# Nanobody design against 7,8-dihydroneopterin aldolase

The target is 7,8-dihydroneopterin aldolase from unclassified Gammaproteobacteria, an enzyme of folate biosynthesis. The sequence used may be one domain of the full protein.

Target sequence: MDKVFIKSLEVETIIGIWESEKKTKQKIILDIEISVDAKSASLKDTIDATINYQKVAERIIDFTSNSSFQLVETLAEAICEIILDEFLSKWVKVTVTKIKAVKDVSFVGVTIERTQEK

The binder is a nanobody, a single antibody domain that reaches its target mainly through three loops, CDR1 to CDR3. Residues are numbered sequentially along each chain, not by an antibody scheme.

Starting design: EVQLVESGGGLVRAGGSLRLSCAASLRIERGRFYIFGWFRQDPGKEREFVAAIAWRGGSTSYPDSVKGRFTISKDNARNAVYLQMNNLKPEDTAVYYCAVFEINLRTAEYDIYWGQGTQVTVSS

Predicted structure:
């Protein structure tokens, strides 16, 4: 499977609180893998038919920075849906990592993998 | 317009089980991301997150206080979500609310719709 990668997107977002309590943005890291169809891209004349990485990154940064998800899992799910639906990828894998989740410097995160097969 | 109707609450002894149901009158729209969740609240306290499920992709999440004891599930055909609560403790006594979070995938703005709640009482 041919894939493209967007790695180490740093985004500040509100995460962990869905109610109207005080909210502070947290820094997270997004790693995104997206399937491409190299045959179809060559038939469509442009690399943008294969997914323009800059447009994907800009779209996901904008969505994520303006979002207020309670859970990294549901944020990752939403990002997958955007990529599958708006960029017409057949497969996507998104990893969301919290950079400073606890006093210790350990990272915690989630990886979600989704397909368009139906 | 979204209407949520919870059922299945009641009185149960510690260690017992209950299954909550939430039926939603909801039309799934393109460009929207939906999360169904369960929250609970004691009088005078803030609502506490209990469980969530992403409607399309099915990812679930739980706080440590219920992980391993509670399971959220969904039935997309019936527009329903369920909360299976096992090994109930007196601390689980609360009004349980079903909620739907509707997120606009273009703007990231969201709306929350709440049910009226169902009482769960766990006696020692």

Structures and binding effects on this page are all computed; nothing here is an experimental result.

In its modelled pose, the starting design sits on a helical face of the target that is rich in acidic residues. From CDR1, binder Phe33 lies against target Phe69, Thr74, Glu77, Ala78 and Glu81, with Ile35 beside it on Phe69 and Thr74. From CDR2, Arg56 forms salt bridges with target Glu81 and Asp85, while Ser59 hydrogen-bonds to Glu77 and Arg114. From CDR3, Ile103 covers target Phe69, Leu105 reaches Phe63 and Ile82, and Ala108 rests on Phe63, Asn66 and Ser67.

Each design below mutates the template, meaning the best-ranked design so far. The starting design is the first template.

## 1. Tyr110 to Gln

The single CDR3 mutation Tyr110 to Gln ranks far better than the template, and Gln110 is carried forward. The contacts do not explain the size of this effect. Both the old Tyr and the new Gln make only marginal contact with target Ser68, in the loop beside Phe69. Gln is smaller than Tyr and not aromatic, but nothing in the model shows why that should matter so much here.

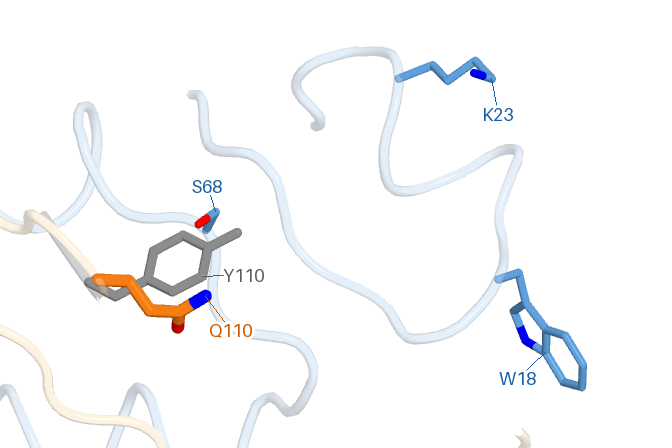
Tyr110 to Gln, with the old side chain in gray, the new one in orange and target residues Trp18, Lys23 and Ser68 in blue. Dashes in these pictures mark polar contacts in a single prediction; a bond that most other predictions lack is treated as absent in the text.

## 2. Arg32 to Ile, Phe33 to Trp and Ser59 to Ile

Together, the mutations Arg32 to Ile, Phe33 to Trp and Ser59 to Ile are predicted to be highly damaging, so the template stays as it is. In the template, Arg32 lies at the edge of the site near target Glu81, Phe33 packs across the helix from Thr74 to Glu81, and Ser59 hydrogen-bonds to Glu77 and Arg114. The model finds no reliable placement for the triple mutant, so its new contacts cannot be read. One plausible factor is that Ile59 cannot make the side-chain hydrogen bonds available to Ser, but the three mutations are not separated.

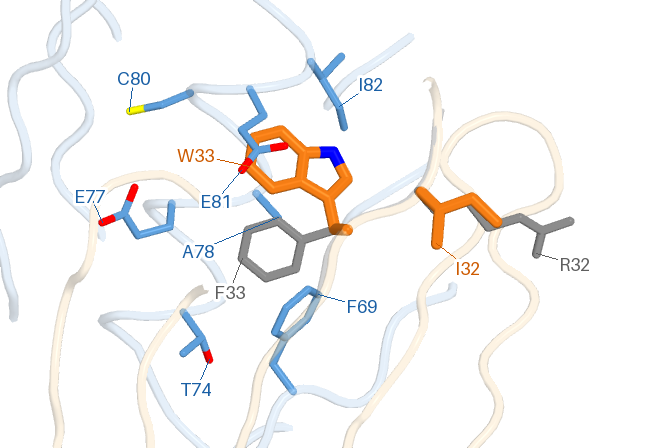
Phe33 to Trp and Arg32 to Ile, with the variant laid onto the earlier design's pose, near target Phe69, Thr74, Glu77, Ala78, Cys80, Glu81 and Ile82.

## 3. Ala52 to Ile and Gly57 to Ala

The CDR2 pair Ala52 to Ile and Gly57 to Ala is predicted to be tolerated: it ranks about the same as the template and is not adopted. Ile52 now packs on target Leu71, which Ala52 only grazes. Ala57, like Gly57, stays at the margin of Glu77 and Arg114. Elsewhere, Gln110 gains a side-chain hydrogen bond to the backbone of target Ser68, while Ser59 loses its packing and backbone hydrogen bond to Glu77. These gains and losses may roughly cancel.

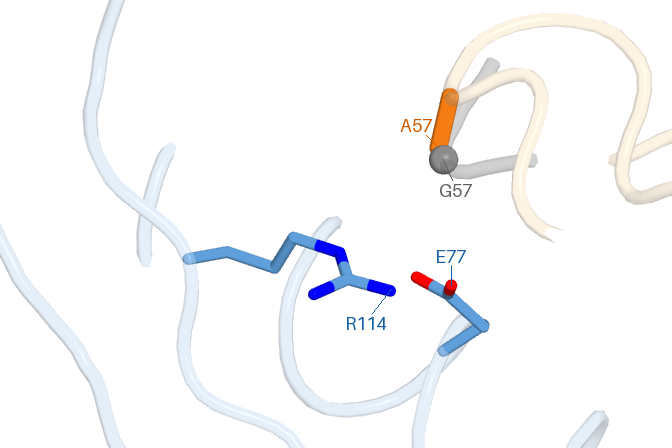
Gly57 to Ala, shown with target Glu77 and Arg114.

## 4. Phe33 to Met, Gly57 to Phe and Ser59 to Arg

Combining Phe33 to Met, Gly57 to Phe and Ser59 to Arg is predicted to be advantageous. The design ranks better than the template, and all three mutations are carried forward. Met33 keeps the packing on target Glu77, Ala78 and Glu81 but gives up Phe69 and Thr74. Phe57 fills a place where Gly had no side chain, packing on Leu84, Arg114 and Glu117. Arg59 forms a salt bridge with Glu77, although it also sits near the like charge of target Arg114. Neighboring Arg56 now reaches Gln116 and Glu117 as well. The added hydrophobic and charged contacts probably outweigh the losses around Phe69, but the share of each mutation is unknown.

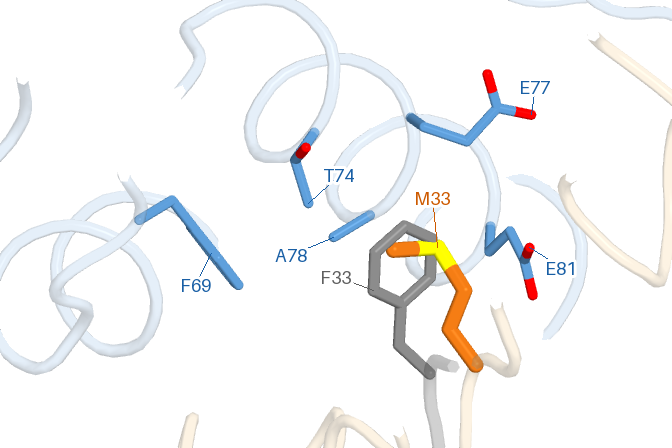
Phe33 to Met, shown with target Phe69, Thr74, Glu77, Ala78 and Glu81.

## 5. Phe57 to Met

Changing Phe57 to Met, alone, ranks far worse than the template, which is kept. Phe57 packs on target Leu84, Arg114 and Glu117. Met57 keeps Arg114 and touches Glu77, but leaves Leu84 and Glu117. Binder Arg56 also loses its packing and salt bridge with Glu117. Since Met is hydrophobic too, greasiness alone does not seem to be enough; the flat aromatic ring may be what suits this spot.

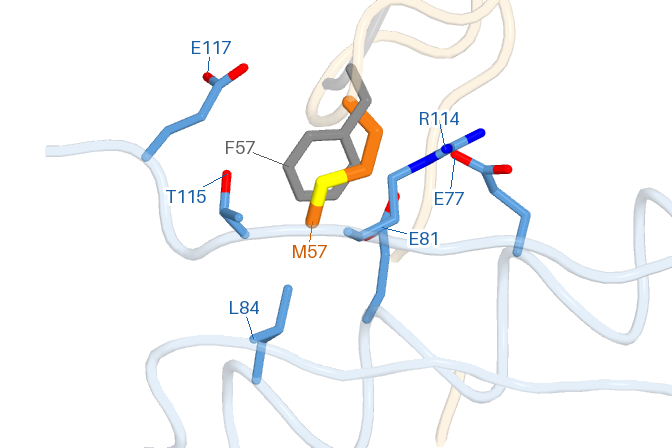
Phe57 to Met, shown with target Glu77, Glu81, Leu84, Arg114, Thr115 and Glu117.

## 6. Arg56 to Tyr and Arg106 to Gln

With Arg56 to Tyr in CDR2 and Arg106 to Gln in CDR3, the design is predicted to be strongly harmful, and the template does not change. Arg56 forms salt bridges with target Glu81, Asp85 and Glu117 and a hydrogen bond to Gln116. Arg106 pairs with target Glu86 while lying against target Arg59, a like charge. The double mutant has no pose the model can trust, so its contacts remain unknown. Removing two positive charges from an acidic surface is a likely cause, though the two positions cannot be told apart.

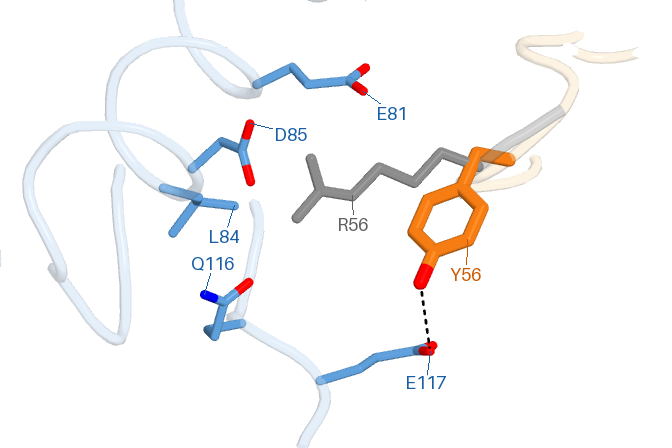
Arg56 to Tyr, shown with target Glu81, Leu84, Asp85, Gln116 and Glu117.

## 7. Met33 to Gln

The CDR1 mutation Met33 to Gln is predicted to be harmful, ranking worse than the template, so Met33 remains. Met33 packs on target Glu77, Ala78 and Glu81. Gln33 keeps only Ala78 and adds a side-chain hydrogen bond to the backbone of Thr74. Nearby, Ile35 and Ile103 gain packing, while Arg56 loses its hydrogen bond to Gln116. The polar Gln may be a poorer match than Met for the hydrophobic part of this helix, and one new hydrogen bond does not appear to compensate.

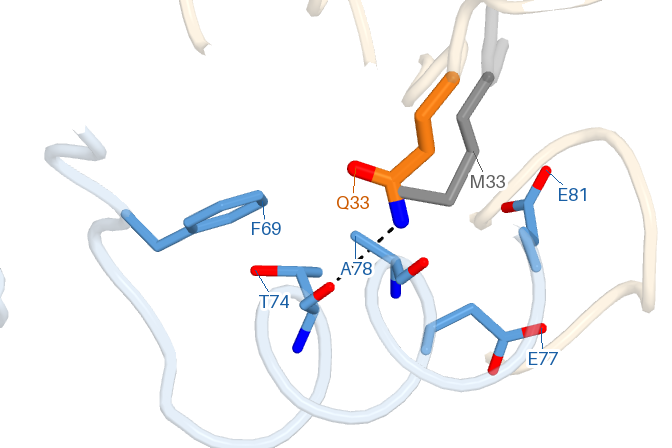
Met33 to Gln, shown with target Phe69, Thr74, Glu77, Ala78 and Glu81.

## 8. Arg56 to Leu

On its own, Arg56 to Leu ranks far worse, and the template keeps its Arg. Leu56 still packs on target Glu81. Gone are the salt bridges with Glu81, Asp85 and Glu117 and the hydrogen bond to Gln116, and Phe57 no longer packs on Glu117. Leu is uncharged, so it cannot answer the cluster of acidic side chains here; that is the probable reason for the drop.

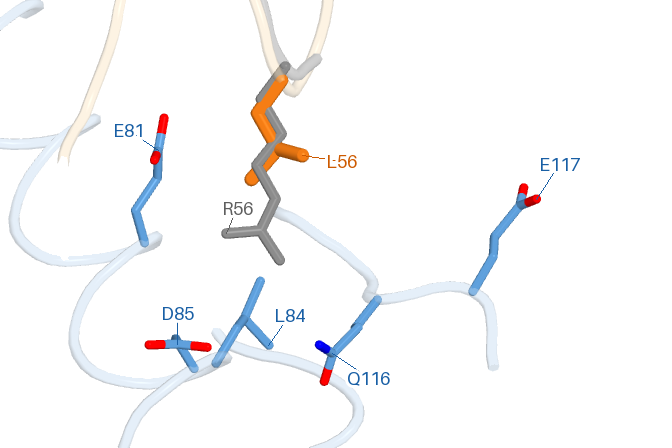
Arg56 to Leu, shown with target Glu81, Leu84, Asp85, Gln116 and Glu117.

## 9. Leu105 to Ile

Leu105 to Ile, a subtle CDR3 mutation, is predicted to be very damaging and is not adopted. Both residues make a backbone hydrogen bond to target Arg59 and pack on Ala78 and Ile82, but Ile105 loses Phe63. Farther away, Arg56 and Phe57 both lose their contacts with Glu117. Leu and Ile are equally greasy, so the position of the branch may decide whether the side chain fills this pocket.

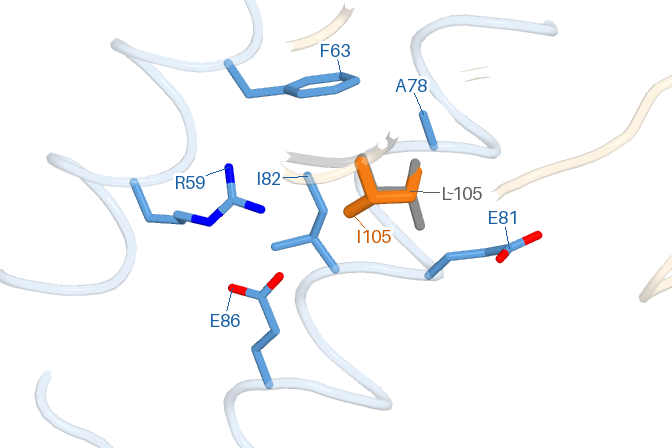
Leu105 to Ile, shown with target Arg59, Phe63, Ala78, Glu81, Ile82 and Glu86.

## 10. Arg56 to Asn and Phe57 to Tyr

The neighboring mutations Arg56 to Asn and Phe57 to Tyr together rank far worse than the template, which stands. Asn56 retains only a hydrogen bond to target Glu81, in place of the salt bridges with Glu81, Asp85 and Glu117. Tyr57 packs on Glu81 and Leu84 but no longer on Arg114 or Glu117. The missing positive charge at position 56 is a likely contributor; whether Tyr57 would be acceptable beside Arg56 stays open.

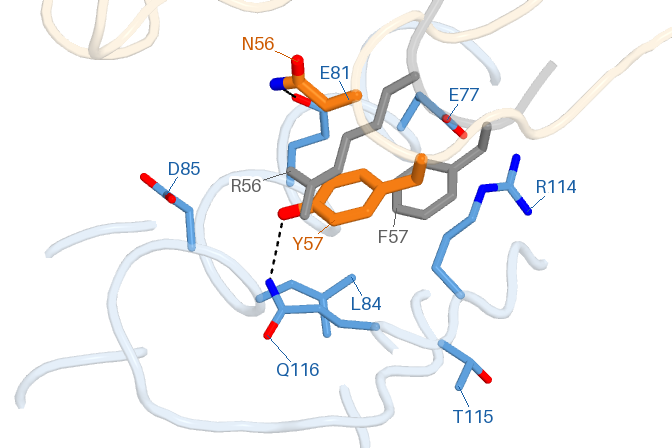
Phe57 to Tyr and Arg56 to Asn, shown with target Glu77, Glu81, Leu84, Asp85, Arg114, Thr115 and Gln116.

## 11. Ile103 to Ser

Ile103 to Ser, in CDR3, is predicted to be severely harmful, and Ile103 stays in the template. Ser103 still touches target Phe69, and Met33 moves onto Phe69 as well, while Gln110 loses its hydrogen bond to the backbone of Ser68. The contact therefore survives in name, but the small, polar Ser probably offers the Phe69 ring much less hydrophobic surface than Ile does.

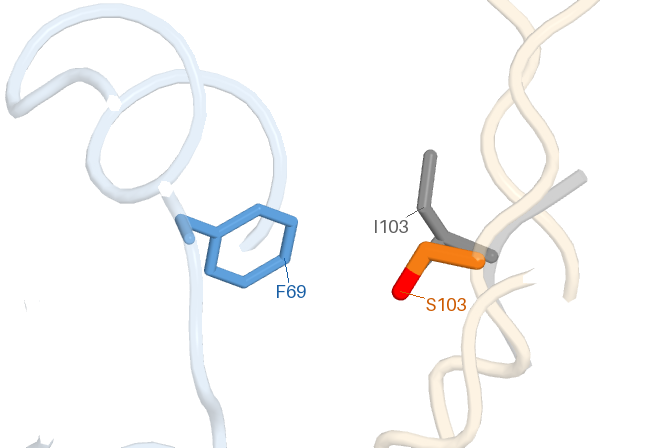
Ile103 to Ser, shown with target Phe69.

## 12. Phe57 to Leu, Arg59 to His and Arg106 to Trp

The triple mutant with Phe57 to Leu, Arg59 to His and Arg106 to Trp ranks far worse, so none of the three is kept. Leu57 holds on to target Leu84 and Arg114 but not Glu117. His59 shifts from a salt bridge with Glu77 to contacts with target Arg114. Trp106 packs on target Arg59 and Glu86 without the salt bridge to Glu86. Arg56 loses its salt bridges with Glu81 and Glu117. Weaker charge pairing with the acidic surface is a reasonable explanation, but no single mutation can be blamed.

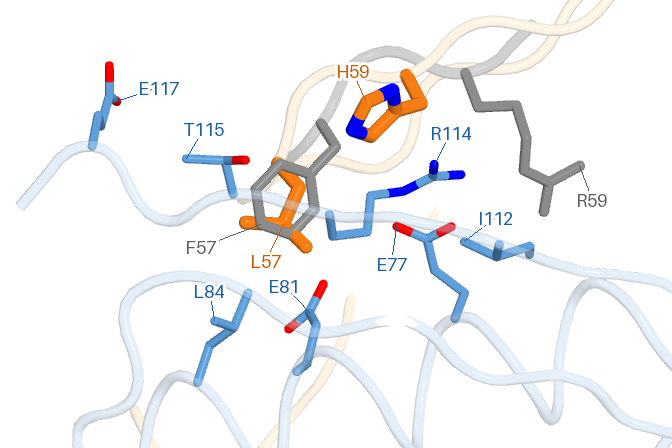
Phe57 to Leu and Arg59 to His, shown with target Glu77, Glu81, Leu84, Ile112, Arg114, Thr115 and Glu117.

## 13. Arg30 to Lys and Ala54 to Tyr

Joining Arg30 to Lys in CDR1 with Ala54 to Tyr in CDR2 is predicted to be helpful. The design ranks better, and both mutations enter the template. Arg30 is only marginally near target Asp85, and Lys30 makes no lasting contact. Ala54 has no steady contact either, whereas Tyr54 packs on Thr74 and Glu77 and hydrogen-bonds to Thr74. The larger side chain, with both a ring and a hydroxyl, plausibly accounts for the gain, though the pair is not tested separately.

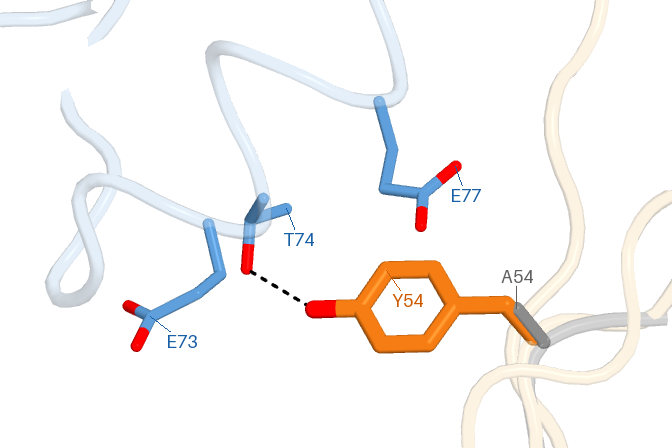
Ala54 to Tyr, shown with target Glu73, Thr74 and Glu77.

## 14. Arg32 to Tyr

The CDR1 mutation Arg32 to Tyr is predicted to be harmless: the design ranks about the same as the template, which keeps Arg32. Both side chains stay at the fringe of target Glu81. With so little contact before or after, the identity of this residue probably matters little, at least between these two choices.

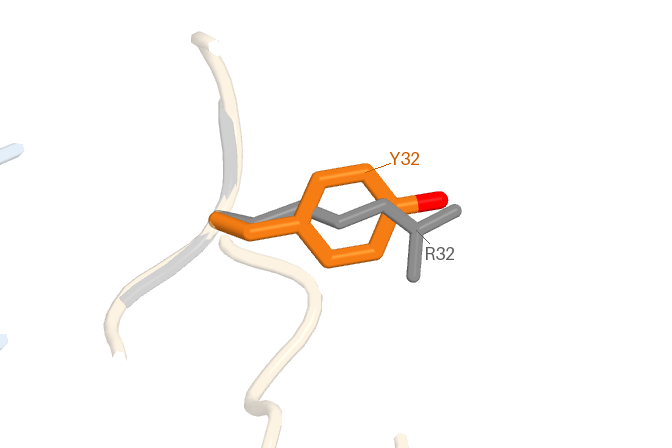
Arg32 to Tyr, with no target residue close enough to be drawn.

## 15. Arg59 to Ser and Ile103 to Val

Arg59 to Ser combined with Ile103 to Val ranks far worse than the template and is not carried forward. Arg59 packs on target Glu73 and forms a salt bridge with Glu77; Ser59 keeps only a hydrogen bond to Glu77. Val103 still packs on Phe69, as Ile does, and Arg56 loses its packing on Glu117. The lost charge at position 59 and the smaller side chain at 103 may both contribute, and the design cannot separate them.

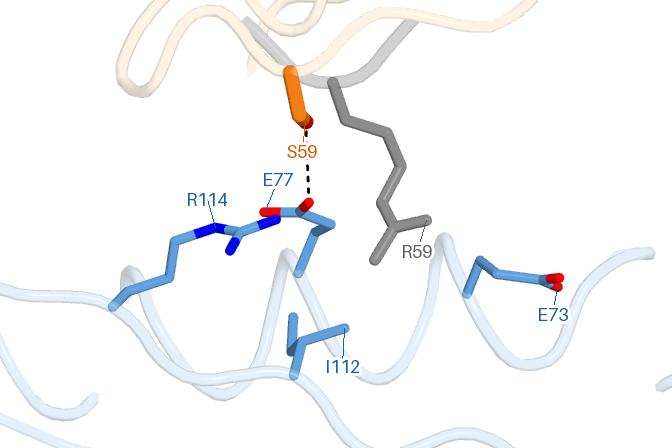
Arg59 to Ser, shown with target Glu73, Glu77, Ile112 and Arg114.

## 16. Arg56 to Ser and Arg59 to Leu

The CDR2 mutations Arg56 to Ser and Arg59 to Leu are, as a pair, predicted to be highly damaging, and the template is unchanged. Ser56 keeps a hydrogen bond to target Glu81 but none of the salt bridges. Leu59 only skims Glu77 and Arg114, losing the packing on Glu73 and the salt bridge with Glu77. Two positive charges disappear opposite several acidic residues, which likely explains much of the drop.

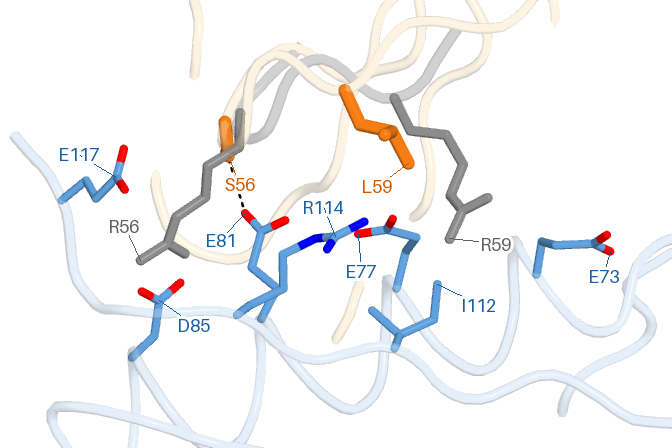
Arg56 to Ser and Arg59 to Leu, shown with target Glu73, Glu77, Glu81, Asp85, Ile112, Arg114 and Glu117.

## The final design

The best design overall is the template from design 13. It carries Tyr110 to Gln, Phe33 to Met, Gly57 to Phe, Ser59 to Arg, Arg30 to Lys and Ala54 to Tyr, and ranks far better than the starting design.

Final design: EVQLVESGGGLVRAGGSLRLSCAASLRIEKGRMYIFGWFRQDPGKEREFVAAIYWRFGRTSYPDSVKGRFTISKDNARNAVYLQMNNLKPEDTAVYYCAVFEINLRTAEQDIYWGQGTQVTVSS

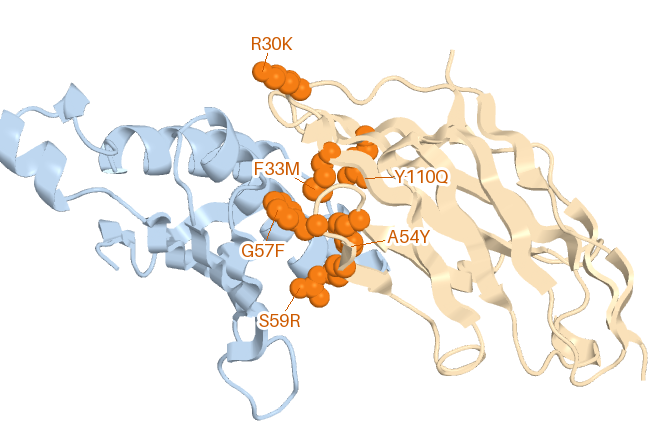
The whole final complex, with the target in pale blue, the binder in pale orange and the side chains that differ from the start as orange spheres.

## What this target wants from a binder

The predictions favor positive charge in CDR2, facing the target's acidic residues. Position 56 carries the clearest case: Arg bridges Glu81, Asp85 and Glu117, and Leu alone ranks far worse. Tyr, Asn and Ser also fail there, though always with a second mutation. Arg59, facing Glu73 and Glu77, looks useful too, but its replacements are tested only in combinations.

Beside these charges, position 57 favors Phe against Leu84, Arg114 and Glu117. Met alone is a poor substitute, while Leu and Tyr fail only in company. Tyr54 appears to add useful contact with Thr74 and Glu77, with the caveat that it arrives together with Lys30.

The hydrophobic anchors call for shape as well as greasiness. Leu105 suits the pocket of Phe63, Ala78 and Ile82 better than Ile does. Ile103 suits Phe69 far better than Ser, while Val is unresolved. At position 33, Met is preferred to Gln; its advantage over Phe is not isolated.

Gln110 is strongly favored over Tyr for reasons the contacts do not show. Position 32 accepts Arg or Tyr. Arg106, which pairs with Glu86, is best left alone until it is tested singly.

In short, the predictions favor keeping Arg in the acidic patch and well-shaped hydrophobic side chains around it, and avoiding mutations that strip charge from position 56 or put small or polar residues on the greasy anchors.